# Binding an arginine-rich site on a bacterial ATP-binding protein

A lone tryptophan stands out among the arginines and prolines of this site, part of an ATP-binding protein from an Armatimonadota bacterium. The starting design is a 63-residue minibinder.

Target sequence: MFTLHMRQTPWRTPRIRVPEFNPYRPVRISIPSREQYLGEVRGLIERISIPTCLTGEDVAELKLAATEACLNAIRHGSPQGNSNLVDVQVKPELDRVVIEVRDEGRGFDVRKARQSPLPLGESGRGLKLIESLVDRAEYCNSRRGHLVRLTKRSRPATKVH

Starting binder: MKKLFVLKAKNLDGADVSAEYDEETKEVIVTIGEIKIYFPAEKPKAGVYYFDPDTGKLYEVEE

Predicted starting complex, target first:
Amino acid sequence: MFTLHMRQTPWRTPRIRVPEFNPYRPVRISIPSREQYLGEVRGLIERISIPTCLTGEDVAELKLAATEACLNAIRHGSPQGNSNLVDVQVKPELDRVVIEVRDEGRGFDVRKARQSPLPLGESGRGLKLIESLVDRAEYCNSRRGHLVRLTKRSRPATKVH
Amino acid sequence: MKKLFVLKAKNLDGADVSAEYDEETKEVIVTIGEIKIYFPAEKPKAGVYYFDPDTGKLYEVEE
């Protein structure tokens, strides 16, 4: 067995120094409310998930759920169209990733929510898809927009029986 | 008043990127075209950094 070829001066070459490596540091990305930027959101999720215990399949499902949440934000939460922003925060932990998607739409009307059974239709399909792909989906309104919080766990609790 | 501390940063390909530090929020803000990426961080020293778009991290380079 022989070692790989070393650089000429391995300890004197420029070194990239990370002053404090914290693989679980939350990262936020702000994009214009346009679908062409969703690849950047998916890329960030994949990169931030690398140090977690999420599998490639877990990450793929989370990216799909986050994409659907962002599409909802673009289509329904962007009253000024392309001038609006979508904020995505990716919060990695050892055994899960939490994603928060915030748009700039109007706050959700609680009274309308209580009286609005959703009819059969395509709008319900997106929520069902999100909820099938993650362990938890939470929906929150504020004066500054809608928030969707998605939680994907790397390993569900092992059943005892 | 916000105080932004401008950083000199590069992509790993060596291209310049716009980076600033916001002392109030304690975030490094990287701007790439119309996209902004926000990283919590302690106030960085002045210096040359490489930005890794795959991990979203800044690496300080010793010279």

All structures here are computed, and each mutant's outcome is inferred from its predicted interface, not measured. Swaps always name binder residues, and each mutant is made from, and compared with, the best design so far.

## The binder's fourth strand

Problem: Binder Ile37 packs on target Ile29, and binder Tyr38 lies against target Arg28, the two also hydrogen-bonded through their backbones. The backbones of binder Pro53 and Glu60 bond to target Arg47 and Arg17, respectively. After Ile37Ala + Tyr38Ile + Pro53Arg + Glu60Gln, how well does the design bind?

Solution: Probably far less well, and no reliable pose emerges. Lost packing and added positive charge near arginines could both contribute.

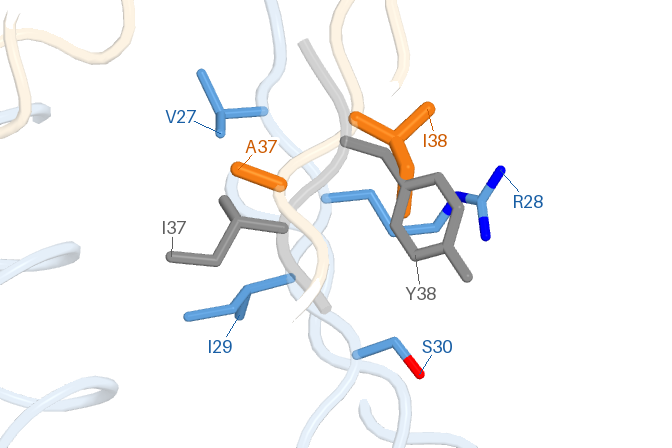
Tyr38Ile and Ile37Ala near target Val27, Arg28, Ile29 and Ser30, with old side chains gray, new ones orange and target residues blue. Each close-up shows one of several predicted models, with close polar atoms joined by dashes; only those that persist from model to model count as bonds in the text.

Problem: Next to Tyr38 and its partner, target Arg28, binder Phe39 rests on target Val27. Is Tyr38Ala + Phe39Ile likely to strengthen binding?

Solution: No, it probably weakens it. The binder's placement becomes uncertain, perhaps because two smaller side chains cover less of the target's strand than the rings did.

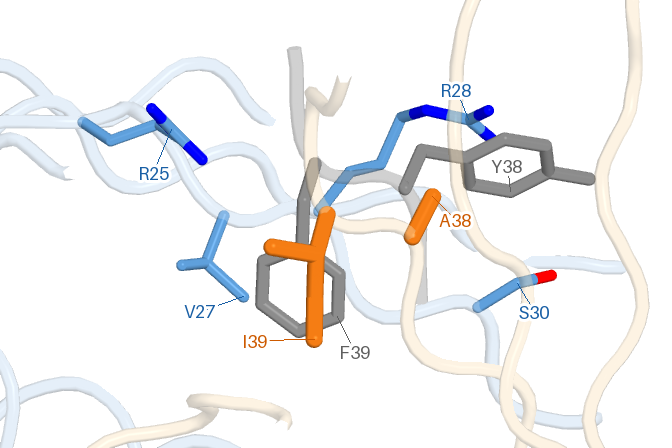
Tyr38Ala and Phe39Ile near target Arg25, Val27, Arg28 and Ser30.

Problem: Binder Pro40 packs on target Arg25 and Pro26 and makes a backbone hydrogen bond to the former, while Tyr38 and Glu60 pair with target Arg28 and Arg17. If Tyr38Asp + Pro40Gln + Glu60Ile were made, would binding suffer?

Solution: Yes, it is predicted to suffer, with no convincing pose. Aspartate complements arginine's charge, but it lacks tyrosine's broad face and favors strands poorly, which may matter more.

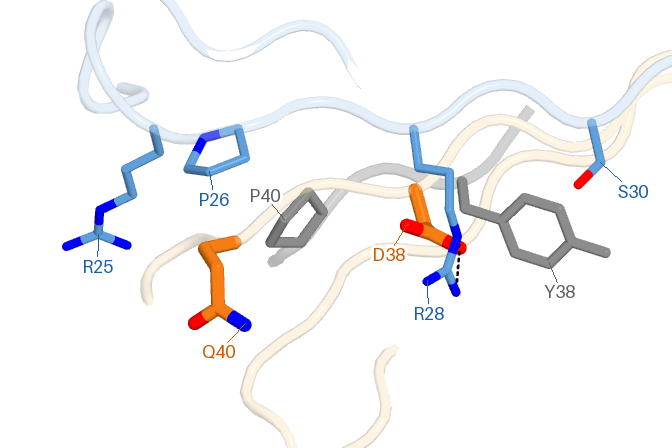
Tyr38Asp and Pro40Gln near target Arg25, Pro26, Arg28 and Ser30.

Problem: Binder Phe39 and Pro40 together cover target Arg25, Pro26 and Val27. Is Phe39Gln + Pro40Glu a good or bad idea for binding?

Solution: A good one, as predicted affinity rises, and both swaps are kept. In a different pose, Gln39 packs on target Phe21, Asn22 and Val27 and hydrogen-bonds to the backbone of target Asn22 and Arg25. Glu40 only grazes target Arg25. An amide may suit this loop's exposed backbone better than a ring, though neither swap is tested alone.

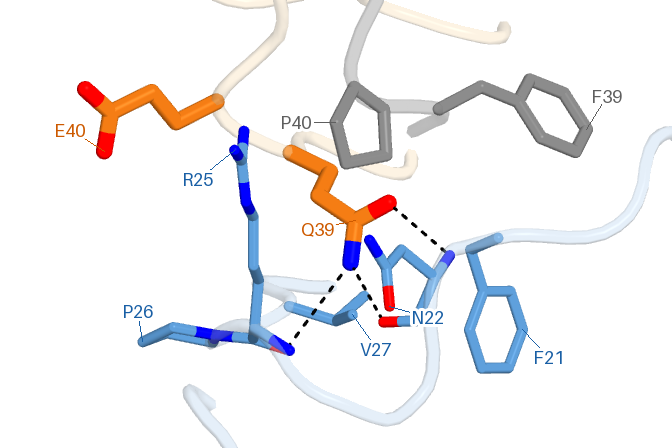
Phe39Gln and Pro40Glu, with the binders overlaid, near target Phe21, Asn22, Arg25, Pro26 and Val27.

Problem: Binder Glu34 packs on target Pro32 and hydrogen-bonds to target Tyr37, while Ile37 and Tyr38 meet target Ile29 and Arg28. After Glu34Tyr + Ile37His + Tyr38Phe, how does binding compare?

Solution: It is probably much weaker, and no pose is dependable. Phenylalanine preserves the ring, so suspicion falls more on the lost acid or on polar histidine facing a hydrophobic residue.

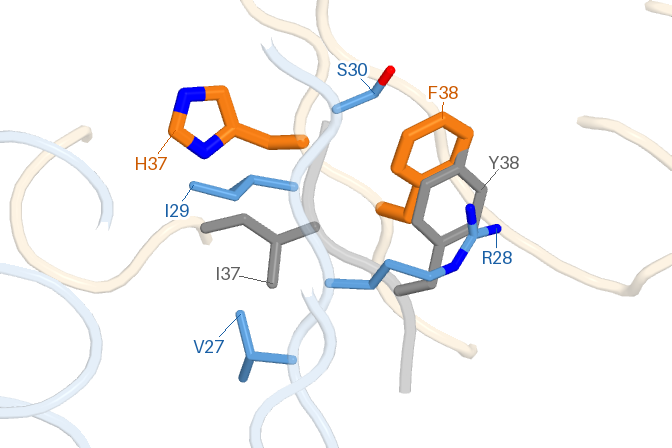
Tyr38Phe and Ile37His near target Val27, Arg28, Ile29 and Ser30.

Problem: Binder Lys36 pairs backbones with target Ser30, and Ile37 packs on target Ile29. Gln39 bonds to the backbone of target Asn22 and Arg25, the latter also brushed by Glu40. Is Lys36Tyr + Ile37Ala + Gln39Arg + Glu40Thr likely to tighten binding?

Solution: No, it probably weakens it greatly. The prediction settles on no pose. Alanine may leave a gap, and arginine would bring positive charge close to target Arg25.

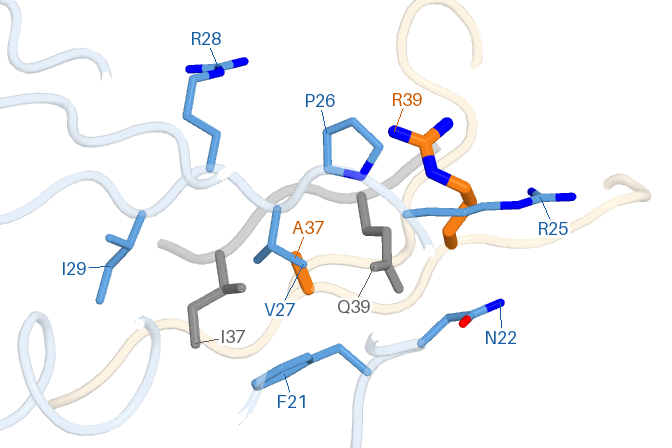
Gln39Arg and Ile37Ala, overlaid on the earlier pose, near target Phe21, Asn22 and Arg25 through Ile29.

## The loops and their neighboring strands

Problem: Binder Thr25, Val28 and Ala41 make no lasting contact with the target. Would Thr25Lys + Val28Ala + Ala41Ile hurt binding?

Solution: No, binding is predicted to improve, and all three carry forward. The pose changes, yet the new residues also lack steady contacts, so the reason is unclear. An effect on the binder's own shape is possible.

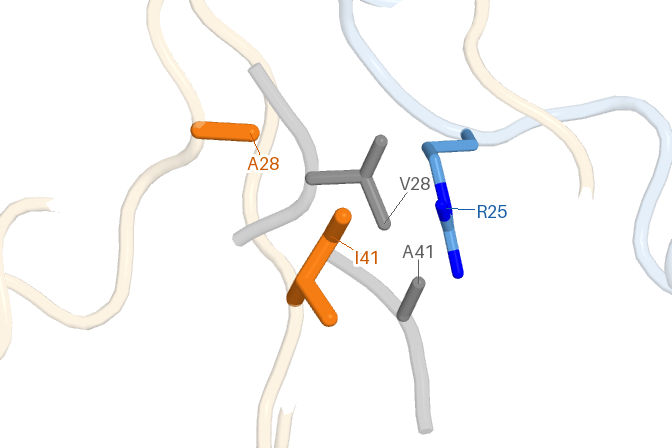
Val28Ala and Ala41Ile, shown with target Arg25.

Problem: Binder Glu34 now forms a salt bridge with target Arg34, besides touching target Pro32 and Tyr37. Binder Lys45 sits near the like-charged target Arg17, while Leu12 and Gly14 have no steady partners. Is Leu12Asn + Gly14Ser + Glu34Asp + Lys45Thr good or bad for binding?

Solution: Bad, in that predicted binding drops. Asp34 still meets target Pro32 and Tyr37 but loses the salt bridge, plausibly because it is one carbon shorter. Asn12 and Thr45 only skim target Leu4 and Arg17, and Ser14 finds no partner.

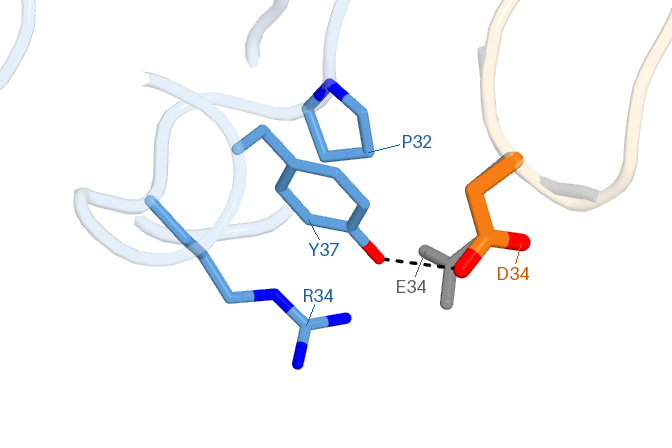
Glu34Asp near target Pro32, Arg34 and Tyr37.

Problem: Binder Tyr38 lies on target Arg28, and Asp54 on target Arg47. Thr55 lightly touches target Val27, Leu44, Arg47 and Ile48, while Asn11 is unengaged. After Asn11Phe + Tyr38Ser + Asp54Tyr + Thr55Val, how well does the design bind?

Solution: Probably less well than before. Tyr54 and Val55 both pack on target Arg47, and Phe11 stays unengaged. Ser38 keeps the backbone pairing and adds a hydrogen bond to target Arg28, but no longer packs on it, which may be the cost.

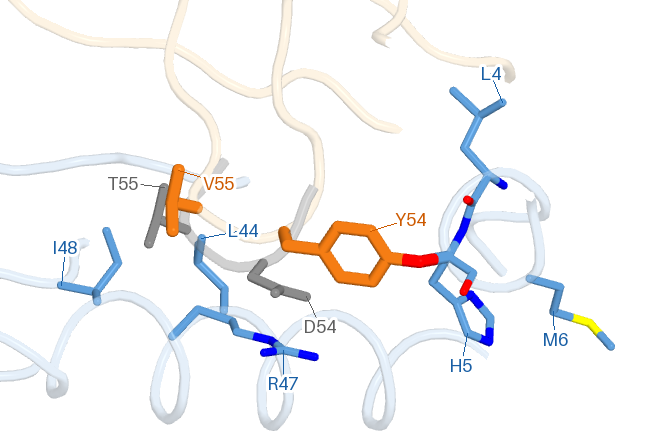
Asp54Tyr and Thr55Val near target Leu4, His5, Met6, Leu44, Arg47 and Ile48.

Problem: Binder Lys36 and Tyr38 pair with target Ser30 and Arg28. Ile37 now just brushes target Val27 through Ile29, and Gly14 has no steady contact. Is Gly14Ser + Lys36Asn + Ile37Tyr + Tyr38Lys likely to strengthen binding?

Solution: No, a large loss is predicted. Both backbone pairings survive, Tyr37 packs on target Ile29, and Ser14 remains free. Lys38, however, sets a positive charge against target Arg28, so repulsion is a reasonable suspect.

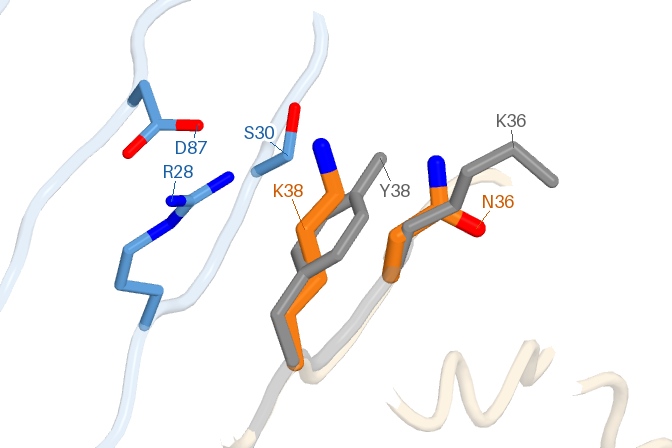
Tyr38Lys and Lys36Asn near target Arg28, Ser30 and Asp87.

## The patch around target Ile31 and the flanking loops

Problem: Binder Ile35 packs on target Ile29, Ile31, Tyr37 and Glu40. Lys45 is near target Arg17, Val61 rests on target Pro14, and Glu63 has no steady partner. Would binding suffer with Ile35Met + Lys45Tyr + Val61Gln + Glu63Gln?

Solution: No, it is expected to improve, and this becomes the best design so far. Tyr45 packs on target Arg17, which may help by trading repulsion for contact. Met35 keeps the patch except target Ile29, Gln61 stays on target Pro14, and Gln63 is free. Binder Tyr50 and Glu62 also gain packing on target Pro14 and Arg15, respectively.

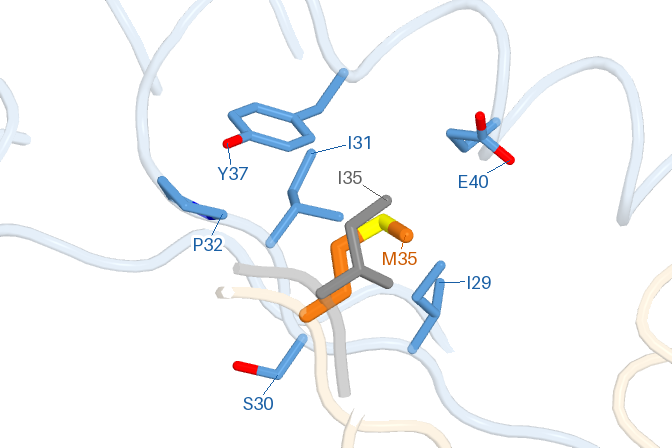
Ile35Met near target Ile29 through Pro32, Tyr37 and Glu40.

Problem: Binder Gly14 grazes target Trp11, and Met35 packs on target Ile31, Tyr37 and Glu40. Is Gly14Arg + Met35Ile a good or bad idea?

Solution: A bad one for predicted affinity, which falls sharply. Ile35 regains target Ile29, but Arg14 holds no contact and the pose shifts. Binder Tyr50 leaves target Pro14, and Lys57 leaves target Arg25.

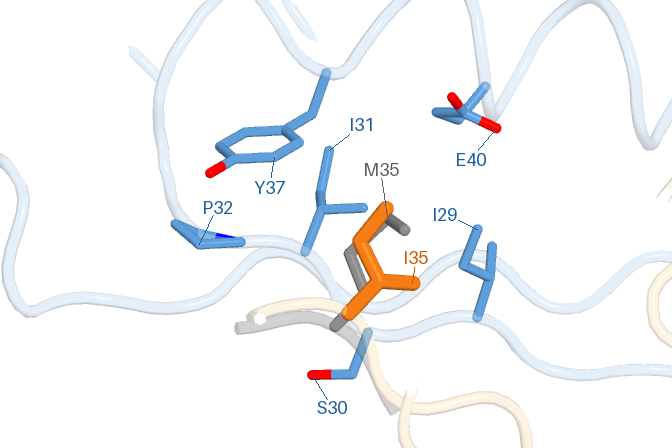
Met35Ile near target Ile29 through Pro32, Tyr37 and Glu40.

Problem: Binder Met35 occupies that same patch, and Glu42 has no steady contact. After Met35Ile + Glu42Lys, how well does the design bind?

Solution: Probably about as well as before, and the swaps are not kept. Ile35 picks up target Ile29 as binder Ile37 loses it, and Lys42 skims target Glu20. Either hydrophobic residue seems acceptable at position 35. That points to Gly14Arg in the previous mutant, perhaps because the loop needs glycine's flexibility.

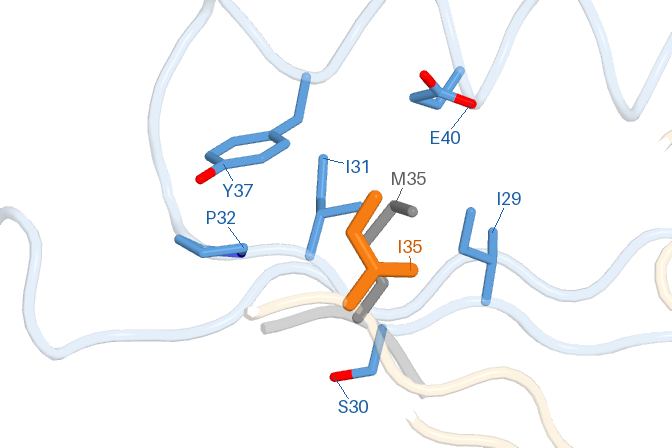
Met35Ile beside target Ile29, Ser30, Ile31, Pro32, Tyr37 and Glu40.

## The binder's fourth and sixth strands

Problem: Binder Lys57 forms a salt bridge with target Glu20, bonds to the backbone of target Pro23, and packs on target Val27 and the like-charged Arg25. Glu34 bridges to target Arg34, Tyr38 lies on target Arg28, and Thr55 brushes the target's Arg47 region. Is Glu34Met + Tyr38Glu + Thr55Tyr + Lys57Tyr likely to strengthen binding?

Solution: No, it probably weakens it severely, leaving no trustworthy pose. Removing two salt bridges and the ring at position 38 could explain this.

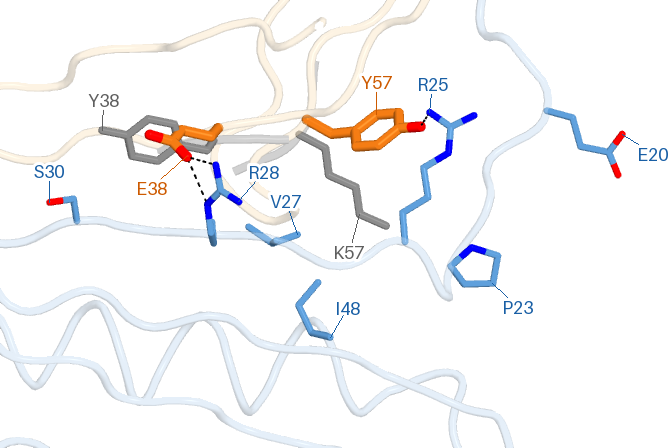
Lys57Tyr and Tyr38Glu near target Glu20, Pro23, Arg25, Val27, Arg28, Ser30 and Ile48.

Problem: Binder Glu60 now holds target Arg17 through backbone pairing, packing and a salt bridge. Glu34 bridges to target Arg34, while Lys36 and Tyr38 pair with target Ser30 and Arg28. Would Glu34Tyr + Lys36Gln + Tyr38His + Glu60Gln harm binding?

Solution: Yes, modelled binding suffers greatly. Gln36 and His38 stay paired, and His38 adds a hydrogen bond to target Arg28. Tyr34 merely packs on target Pro32 and Tyr37, while Gln60 only grazes target Val18 and Pro19. Binder Tyr45, Tyr50 and Lys57 also lose packing. Neutralizing both acids probably loosens the interface.

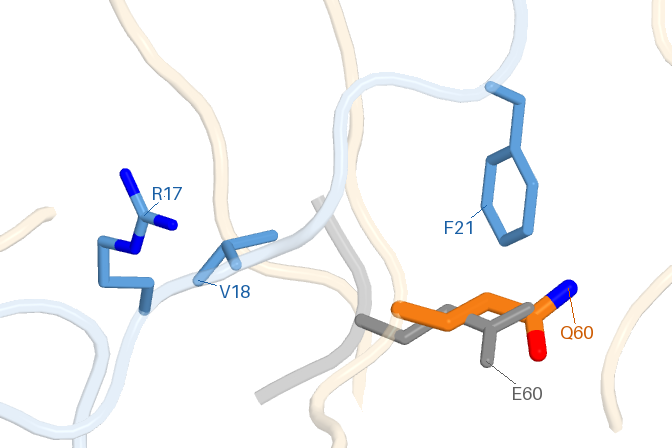
Glu60Gln near target Arg17, Val18 and Phe21.

Problem: Binder Lys57 bridges to target Glu20. Glu62 pairs with and bridges to target Arg15, also packing on it and on target Arg17. Lys36 pairs with target Ser30, and Asp13 grazes target Trp11. Is Asp13Asn + Lys36Glu + Lys57Tyr + Glu62Tyr good or bad for binding?

Solution: Bad, since computed binding drops. Tyr57 bonds to target Arg25's backbone and packs on target Arg25 and Ile48, while Tyr62 covers target Arg15 through Arg17. Backbone pairings persist, but Asn13 disengages and Tyr45 leaves target Arg17. The new packing apparently cannot replace two lost salt bridges.

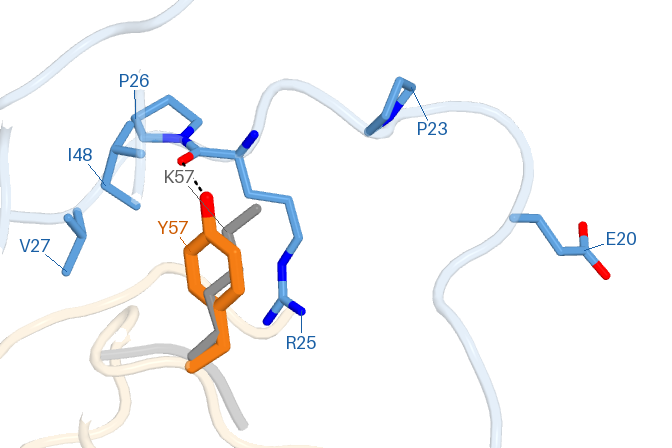
Lys57Tyr near target Glu20, Pro23, Arg25, Pro26, Val27 and Ile48.

## What this target wants

The best design combines Thr25Lys + Val28Ala + Ile35Met + Phe39Gln + Pro40Glu + Ala41Ile + Lys45Tyr + Val61Gln + Glu63Gln. Its interface is confidently modelled, and it is predicted to bind far better than the start.

Final binder: MKKLFVLKAKNLDGADVSAEYDEEKKEAIVTIGEMKIYQEIEKPYAGVYYFDPDTGKLYEQEQ

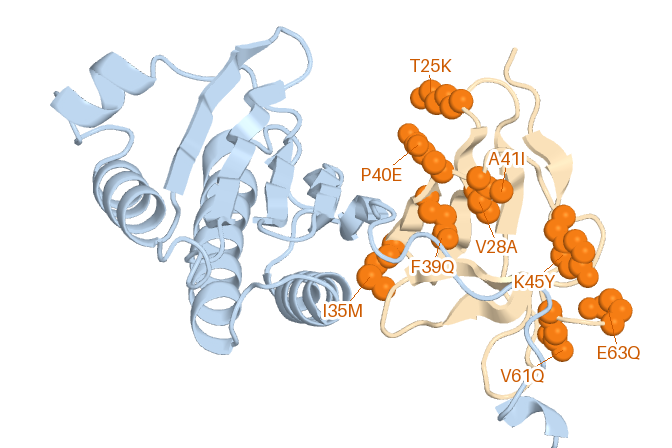
The final complex, with the target pale blue, the binder pale orange and side chains that differ from the start as orange spheres.

The predictions favor two stretches of backbone pairing: binder positions 36 and 38 with target Ser30 and Arg28, and positions 60 and 62 with target Arg17 and Arg15. Around these, they favor binder glutamates at 27, 34, 60 and 62, facing target Arg28, Arg34, Arg17 and Arg15, respectively, and binder Lys57 facing target Glu20.

Packing comes from methionine or isoleucine at binder position 35, from Ile37, and from Tyr38 and Tyr45 lying against target arginines. Binder Gln39 offers a hydrogen bond to target Arg25.

The predictions disfavor shortening or neutralizing the bridging acids, putting lysine against target Arg28, and replacing binder Gly14, Ile37, Tyr38 or Lys57. Because every mutant combines swaps, these preferences are inferred from patterns, not isolated one residue at a time.